Nanobody side chains at a helix and loop site on JN11_02928

The site on JN11_02928, a nucleoid-associated protein from Bacteroidota, asked a binder to cover two kinds of surface: helices that mix nonpolar side chains with lysine and glutamine, and a glycine-rich tail offering backbone groups between hydrophobic residues. All structures and changes in binding described here came from prediction, not measurement.

Target sequence: MFDKLMEAQQKAGEVKNRLDAITVTGTAEGGKITVTANGNKVVQSVTIEDAFFKDADKEELEELLAIAINKAMEQADNVSQSEMAAMTKEMFGGMGGLF

Starting nanobody: QVKLQQSGGGLVQPGGSLRLSCAASESISKFFVMGWYRQAPGNQRELVATILSDGEINYADSVKGRFTISRDNAKNTVYLQMNNLEPGDTAVYYCNLVELRSDFTVTEYWGQGTQVTVSS

The two are predicted to dock like this:
Amino acid sequence: MFDKLMEAQQKAGEVKNRLDAITVTGTAEGGKITVTANGNKVVQSVTIEDAFFKDADKEELEELLAIAINKAMEQADNVSQSEMAAMTKEMFGGMGGLF
Amino acid sequence: QVKLQQSGGGLVQPGGSLRLSCAASESISKFFVMGWYRQAPGNQRELVATILSDGEINYADSVKGRFTISRDNAKNTVYLQMNNLEPGDTAVYYCNLVELRSDFTVTEYWGQGTQVTVSS
């Protein structure tokens, strides 16, 4: 048996902390709407260009916000998958993994 | 909770073959490590073989070339094909699956164990 589970849990916590510090963005309408989030899918800001806000109707704005949010969430998934794959190889790969 | 059901052990003569199975109650595609361990009486449990989620496979030196780990995602089952068995392979064999959950907790699951006995 081994303490590899405790080490894996510690490394998973480090991945979570790194993802908290990573910023991703999703945009719509050529960047007139920008959503920022971290790698753990916590939305940090939503910005809408003033001129666009004044000209957009409610339904258009709601649709474009959803697009920008979903793009930010997709980017968060991409970085999370990359970080988790790297952790898996570090912990359990033949080059670095010991059981 | 994930349940692991093992099968396929038994008594075999030296040079014989056995295939161990470990069926999971949930999809095995979510585990990042799937493996087989063994424990002979009076010894610590030792690693036999692992397969990672990306398909990378590792074996203990004592079983290389004789044992093959595999998986069938459709059946949620991990296998250990054991060929050219030796008396030193006599042990209880355990499957072990390790999950990294979306909340970043690491959880492992063990099968109930199956006896493999190699004797003339």
């Amino acid at each position: 048996m081994f303490d590899k589970l405790m080490e894996a849990q510690q490394k998973a916590g480090e991945v979570k902390n790194r993802l908290d510090a990573i910023t991703v963005t999703g945009t719509a309408e050529g960047g007139k709407i920008t959503v920022t989030a971290n790698g753990n899918k916590v939305v940090q800001s939503v910005t809408i260009e003033d001129a666009f806000f004044k000209d957009a109707d409610k339904e258009e704005l709601e649709e474009l916000l959803a697009i920008a949010i979903n793009k930010a969430m997709e980017q968060a998934d991409n970085v999370s998958q990359s970080e988790m794959a790297a952790m898996t190889k570090e912990m359990f790969g033949g080059m670095g993994g010991l059981f | 909770q994930v349940k692991l059901q093992q099968s396929g052990g038994g008594l075999v003569q030296p040079g014989g073959s056995l295939r161990l199975s470990c069926a999971a109650s949930e999809s095995i595609s979510k585990f990042f490590v799937m493996g087989w361990y063994r424990q002979a009486p009076g010894n610590q449990r030792e690693l036999v073989a692992t397969i990672l989620s990306d398909g990378e496979i590792n074996y203990a030196d004592s079983v290389k070339g004789r044992f093959t780990i595999s998986r069938d995602n459709a059946k949620n089952t991990v296998y250990l094909q054991m060929n050219n068995l030796e008396p030193g392979d006599t042990a209880v064999y355990y499957c072990n699956l390790v999950e990294l959950r979306s909340d970043f907790t690491v959880t492992e699951y063990w099968g109930q164990g199956t006896q493999v006995t190699v004797s003339s």

Residues were numbered sequentially along each chain, without an antibody scheme. Each step swapped nanobody residues in the best design so far and was compared with it.

The first step, F104W, replaced a CDR3 phenylalanine that lay against target Ala12, Val15, Lys16, Leu19 and Met84 and made a backbone hydrogen bond to Gln9. Computed binding went up, and the swap was kept. Tryptophan retained all of these but Met84; its broader ring probably covered the nonpolar helix face better.

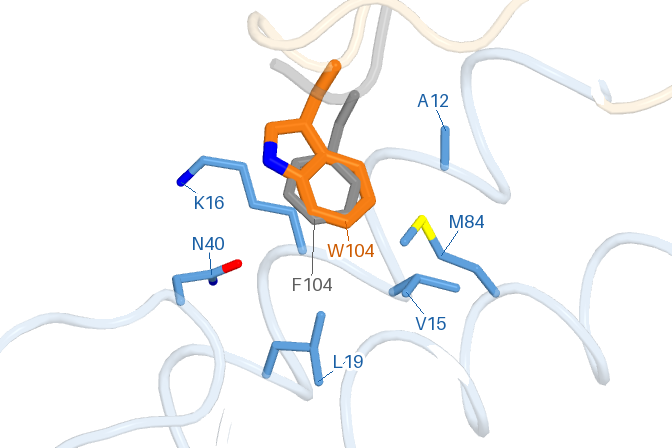
F104W beside target Ala12, Val15, Lys16 and Leu19, with the old side chain gray, the new one orange and target residues blue. Only one of the repeated predictions is pictured each time, with dashes for its possible hydrogen bonds; the discussion ignores those that don't recur across predictions.

Step 2 combined V33I, N58L and W104T. Val33 in CDR1 had touched target Phe92, Asn58 in CDR2 target Gly94, and Trp104 the helix face. The variant ranked far lower, with no reliable placement on the target. Losing the large ring was a plausible cause, though not isolated.

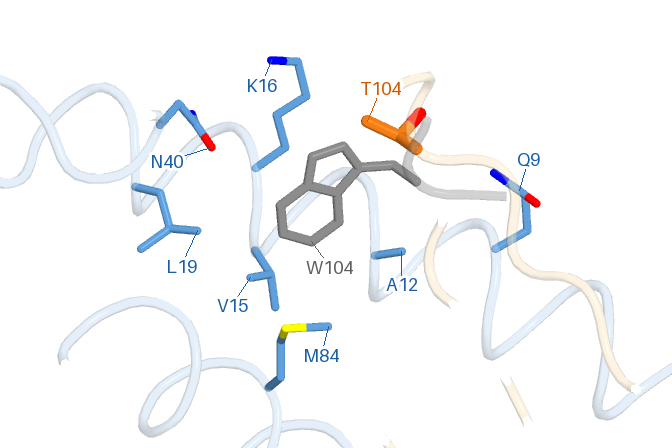
W104T with target Ala12, Val15, Lys16 and Leu19.

N58I then changed the asparagine beside target Gly94 on its own. Predicted binding was about the same, and asparagine stayed. Isoleucine reached target Phe92, but binder Phe32 left that residue and binder Glu108 left target Leu5, suggesting an even trade.

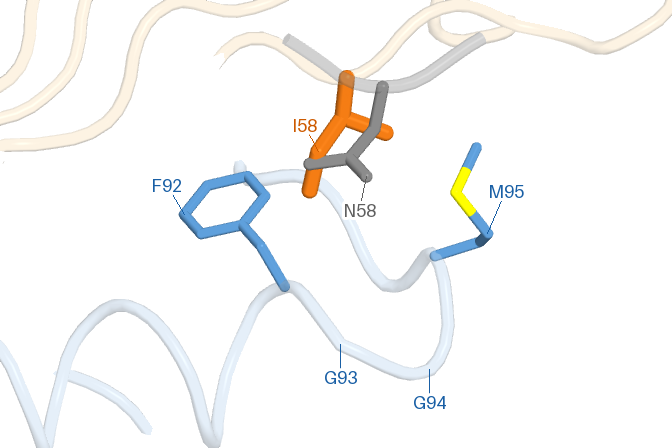
N58I with target Phe92, Gly93, Gly94 and Met95.

Step 4, W104D, replaced the ring covering target Ala12, Val15, Lys16 and Leu19. The design was predicted to bind far more weakly, and its position became uncertain. Even with Lys16 nearby, a short, charged side chain seemed ill suited to this largely nonpolar patch.

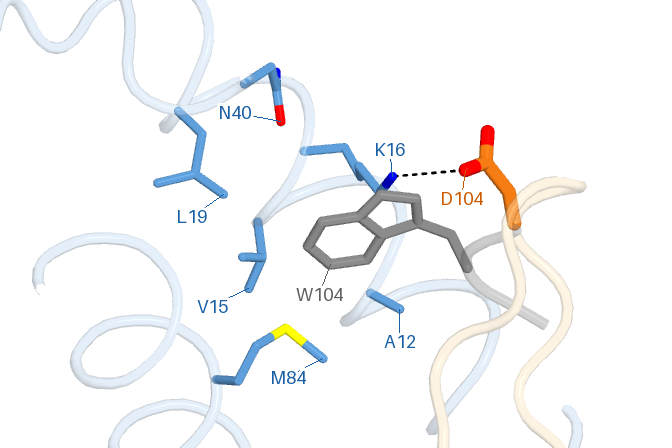
W104D with target Ala12, Val15, Lys16 and Leu19.

In CDR2, L52F exchanged a leucine resting on target Thr88 and Phe92. It came out behind in the prediction. Phenylalanine kept only Phe92, perhaps because a rigid ring fitted this spot less well than a branched chain.

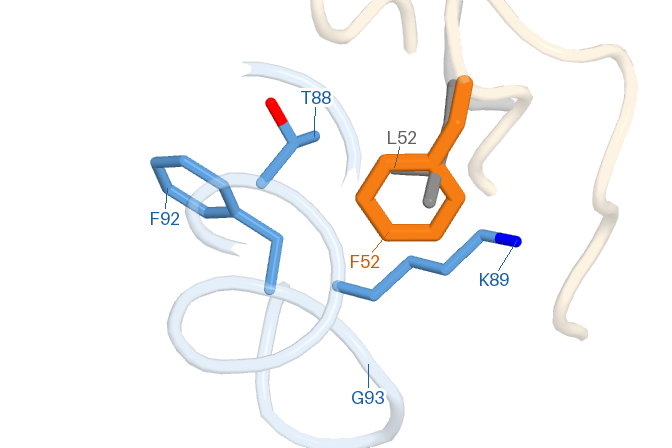
L52F with target Thr88, Lys89, Phe92 and Gly93.

V106G removed a CDR3 side chain that met target Leu5, Ala8 and Gln9, at a position whose backbone also bonded to Gln9. Computed binding went down sharply, leaving no dependable model of the complex. Glycine probably both uncovered the patch and loosened the backbone.

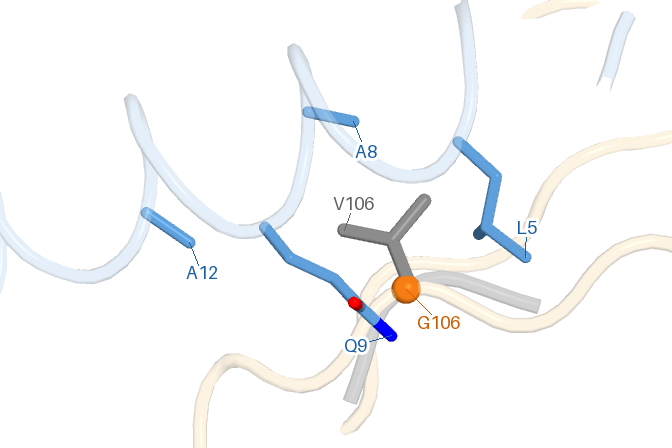
V106G with target Leu5, Ala8, Gln9 and Ala12.

Step 7, G35Y, altered a CDR1 glycine with no lasting target contact. Predicted binding was much stronger, and this became the best design so far. Tyrosine hydrogen-bonded to the backbone of target Phe92 and lay against Gly97. Binder Phe31 also engaged target Gln81, Met84 and Ala85, while binder Phe32 lost target Thr88 and Phe92, and binder Leu52 lost Thr88. The tyrosine apparently bridged a gap to the tail and resettled CDR1.

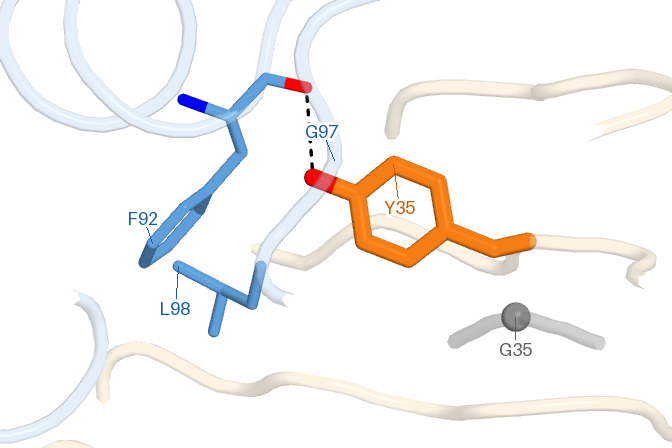
G35Y with target Phe92, Gly97 and Leu98.

T105L replaced a CDR3 threonine that only grazed target Gln9. The variant ranked far lower. Leucine was equally peripheral, yet binder Phe31 lost target Gln81, Met84 and Ala85. Local contacts did not explain this; threonine may have supported the loop's shape.

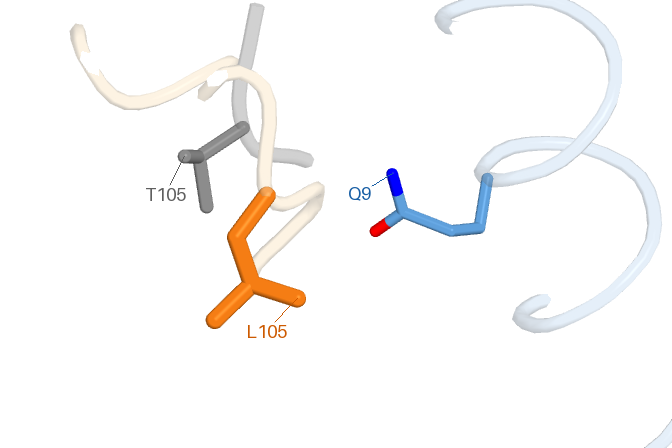
T105L with target Gln9.

Step 9 joined T50F, L52F and L100Q. Thr50 had brushed target Gly94 and Met95, Leu52 now met target Lys89 and Gly93, and Leu100 in CDR3 touched target Met84 and Met87. The design came out far behind in the prediction and could not be placed reliably. Crowding in CDR2 or a polar amide between methionines could each have contributed.

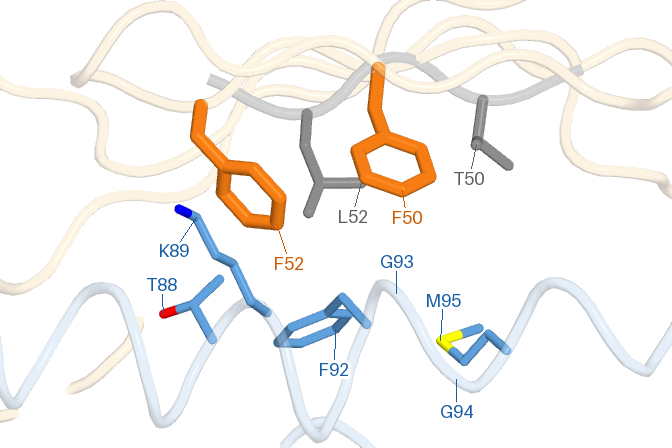
T50F and L52F with target Lys89, Phe92, Gly93, Gly94 and Met95.

L100F enlarged the leucine against target Met84 and Met87. Computed binding went down. The ring additionally reached target Ala8, Thr88 and Phe92, but binder Tyr35 lost its hydrogen bond to Phe92. The extra bulk may have displaced that residue, costing more than the new contacts returned.

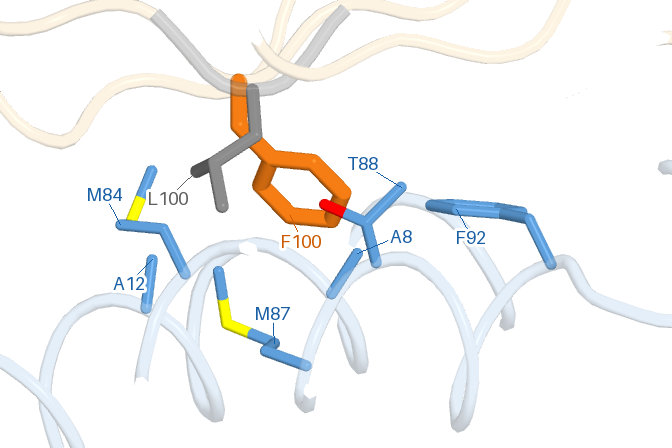
L100F with target Ala8, Met84, Met87, Thr88 and Phe92.

F31M replaced the CDR1 ring lying on target Gln81, Met84 and Ala85. The variant was predicted to bind more weakly. Methionine found no stable contact, and binder Leu100 lost target Met87, although binder Phe32 gained Met87 and Phe92. A flexible chain seemed a poor substitute for a flat ring on this helix.

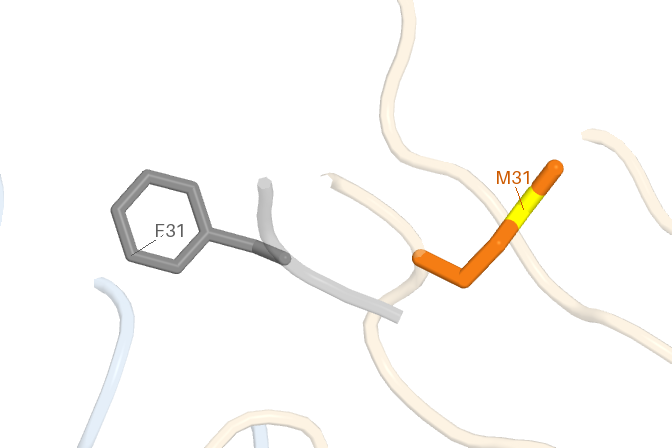
F31M, with the old binder overlaid on the new pose and no target residue near enough to draw.

Step 12, T105P, returned to the threonine at the edge of target Gln9. Predicted binding was much weaker. Proline remained marginal, but neighboring Trp104 lost its backbone bond to Gln9 and its contacts with target Val15 and Leu19. Proline's constrained backbone likely distorted CDR3, and new contacts from binder Tyr37 and Glu108 to target Leu98 did not compensate.

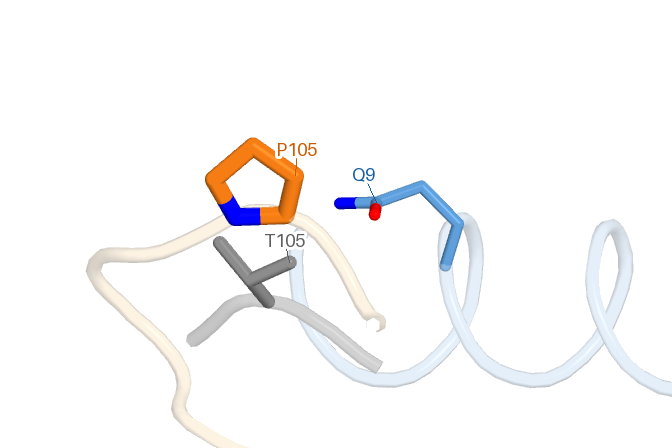
T105P with target Gln9.

F31W put a larger ring in place of the phenylalanine on target Gln81, Met84 and Ala85. It ranked about level and was not kept. Tryptophan held the same contacts and added a hydrogen bond to Gln81, which perhaps offered little over bonding to water.

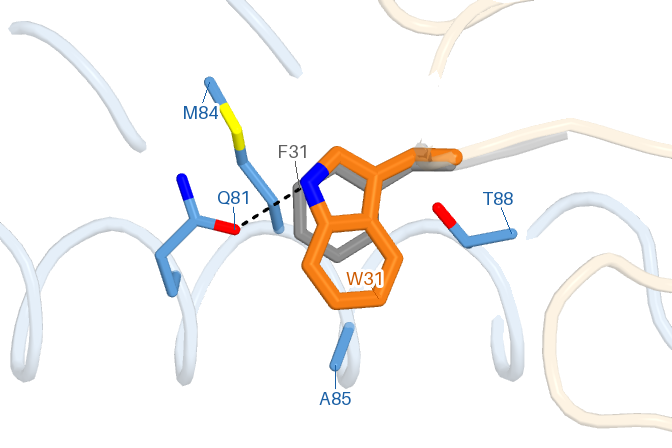
F31W with target Gln81, Met84, Ala85 and Thr88.

Y35V shortened the residue that bonded to the backbone of target Phe92 and touched Gly97. Computed binding went down steeply. Valine made no persistent contact, and binder Phe31 left its helix patch. Like the original glycine, valine was presumably too short to reach the tail.

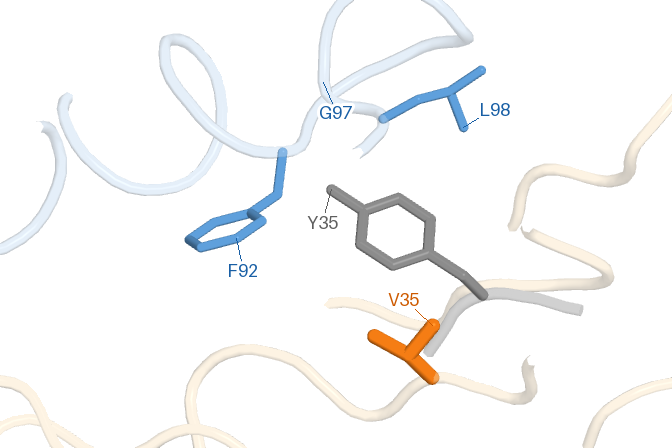
Y35V with target Phe92, Gly97 and Leu98.

Step 15, V33P, changed the valine against target Phe92. The design ranked far lower. Proline still touched Phe92, but binder Phe31 lost target Ala85, Tyr35 lost target Gly97, and Glu56 lost its bond to the backbone of target Gly94. These scattered losses suggested a distorted CDR1 backbone.

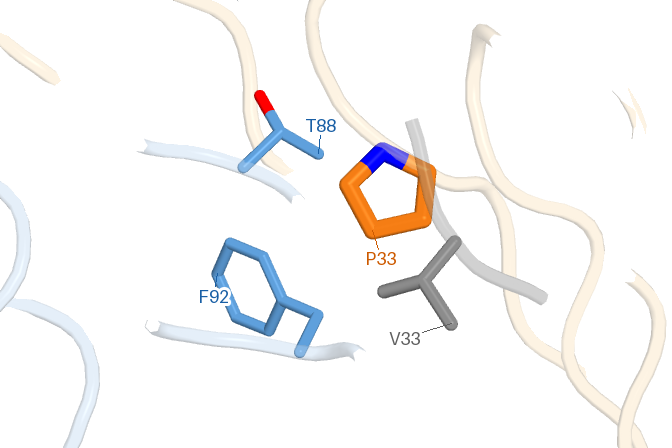
V33P with target Thr88 and Phe92.

Step 16 combined F31Y, Y59F and W104Y. Phe31 had covered target Gln81, Met84 and Ala85, Tyr59 in CDR2 had skimmed target Met95, and Trp104 had spanned target Ala12, Val15, Lys16, Leu19 and, in this design, Met84. The variant was predicted to bind more tightly, and all three swaps were carried forward. Tyr31 kept Met84 and Ala85, and Phe59 stayed peripheral. Tyr104 gave up Ala12 and Val15 but hydrogen-bonded to target Asn40. That bond may have helped, although no swap could be credited separately.

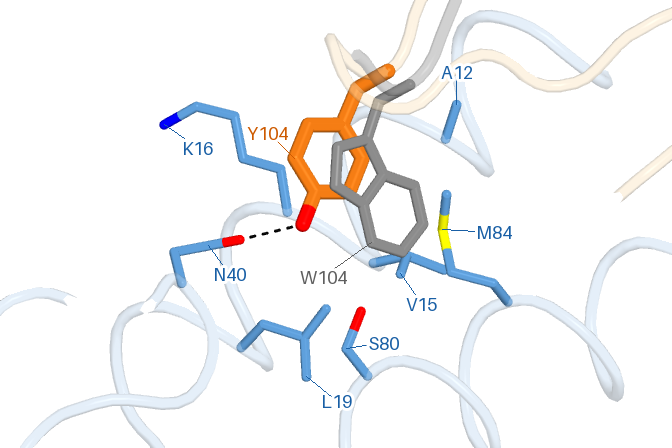
W104Y with target Lys16, Leu19, Asn40 and Met84.

F32P, Y35F and Y104R came next. Phe32 had made slight contact with target Thr88, while the two tyrosines had hydrogen-bonded to target Phe92 and Asn40, respectively. Predicted binding was far weaker, and the binding mode was unresolved. Possible causes included a proline in CDR1, the missing hydroxyls and a positive charge near target Lys16.

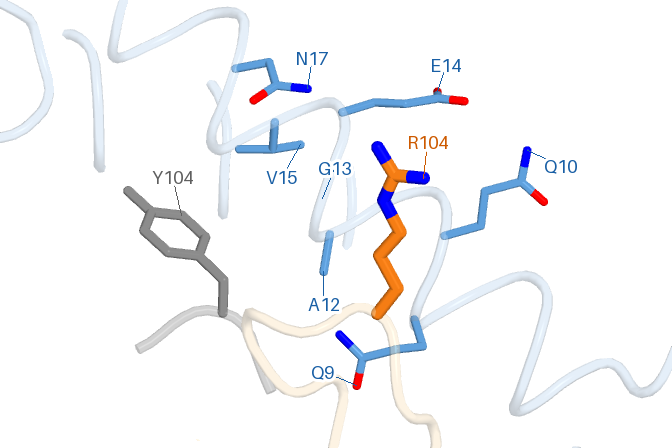
Y104R, overlaid on the earlier design's pose, with target Gln9, Ala12, Gly13 and Val15.

Step 18 brought together Y31R, V33L and L52I. Tyr31 had rested on target Met84 and Ala85, Val33 on target Phe92, and Leu52 on target Lys89, Phe92 and Gly93. It came out far behind in the prediction. Arginine bonded to target Ser80 instead, Leu33 kept Phe92, and Ile52 kept only Lys89. Binder Tyr35 and Glu56 both lost their bonds to the target backbone, suggesting that the swaps together unseated the tail.

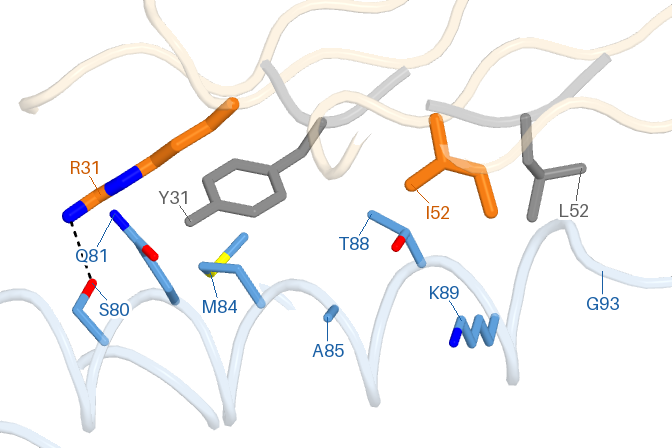
Y31R and L52I with target Ser80, Met84, Ala85, Lys89 and Gly93.

The best design overall came from step 16 and carried F31Y, G35Y, Y59F and F104Y relative to the start. It was predicted to bind far more tightly than the starting nanobody, with a confidently modelled interface.

Final nanobody: QVKLQQSGGGLVQPGGSLRLSCAASESISKYFVMYWYRQAPGNQRELVATILSDGEINFADSVKGRFTISRDNAKNTVYLQMNNLEPGDTAVYYCNLVELRSDYTVTEYWGQGTQVTVSS

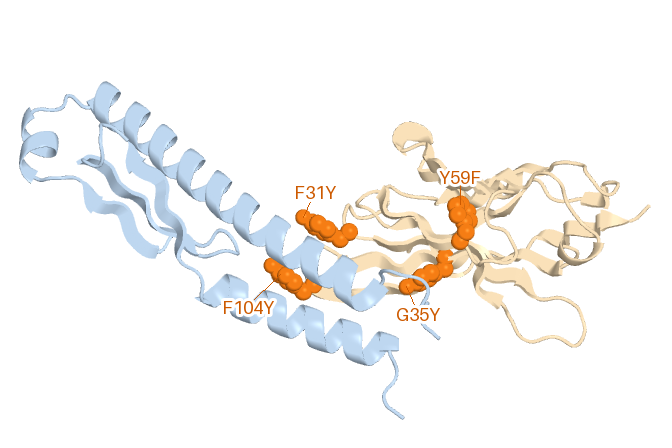
The final complex, with the target pale blue, the binder pale orange and side chains that differ from the start as orange spheres.

The predictions favored aromatic residues at three binder positions: a ring at 104 over target Lys16 and Leu19, a ring at 31 on target Met84 and Ala85, and tyrosine at 35 reaching the backbone of target Phe92. Between them, they favored moderate aliphatic side chains: Val106 at target Leu5, Ala8 and Gln9, Leu100 at target Met84 and Met87, and Val33 and Leu52 around target Phe92. Binder Asp54 and Glu56 formed salt bridges with target Lys89, though neither was varied. The predictions disfavored a small, charged residue at 104, short side chains at 35, glycine at 106, methionine at 31, phenylalanine at 52 or 100, and proline at 33 or 105. They also favored retaining binder Thr105, despite how little of the target it touched.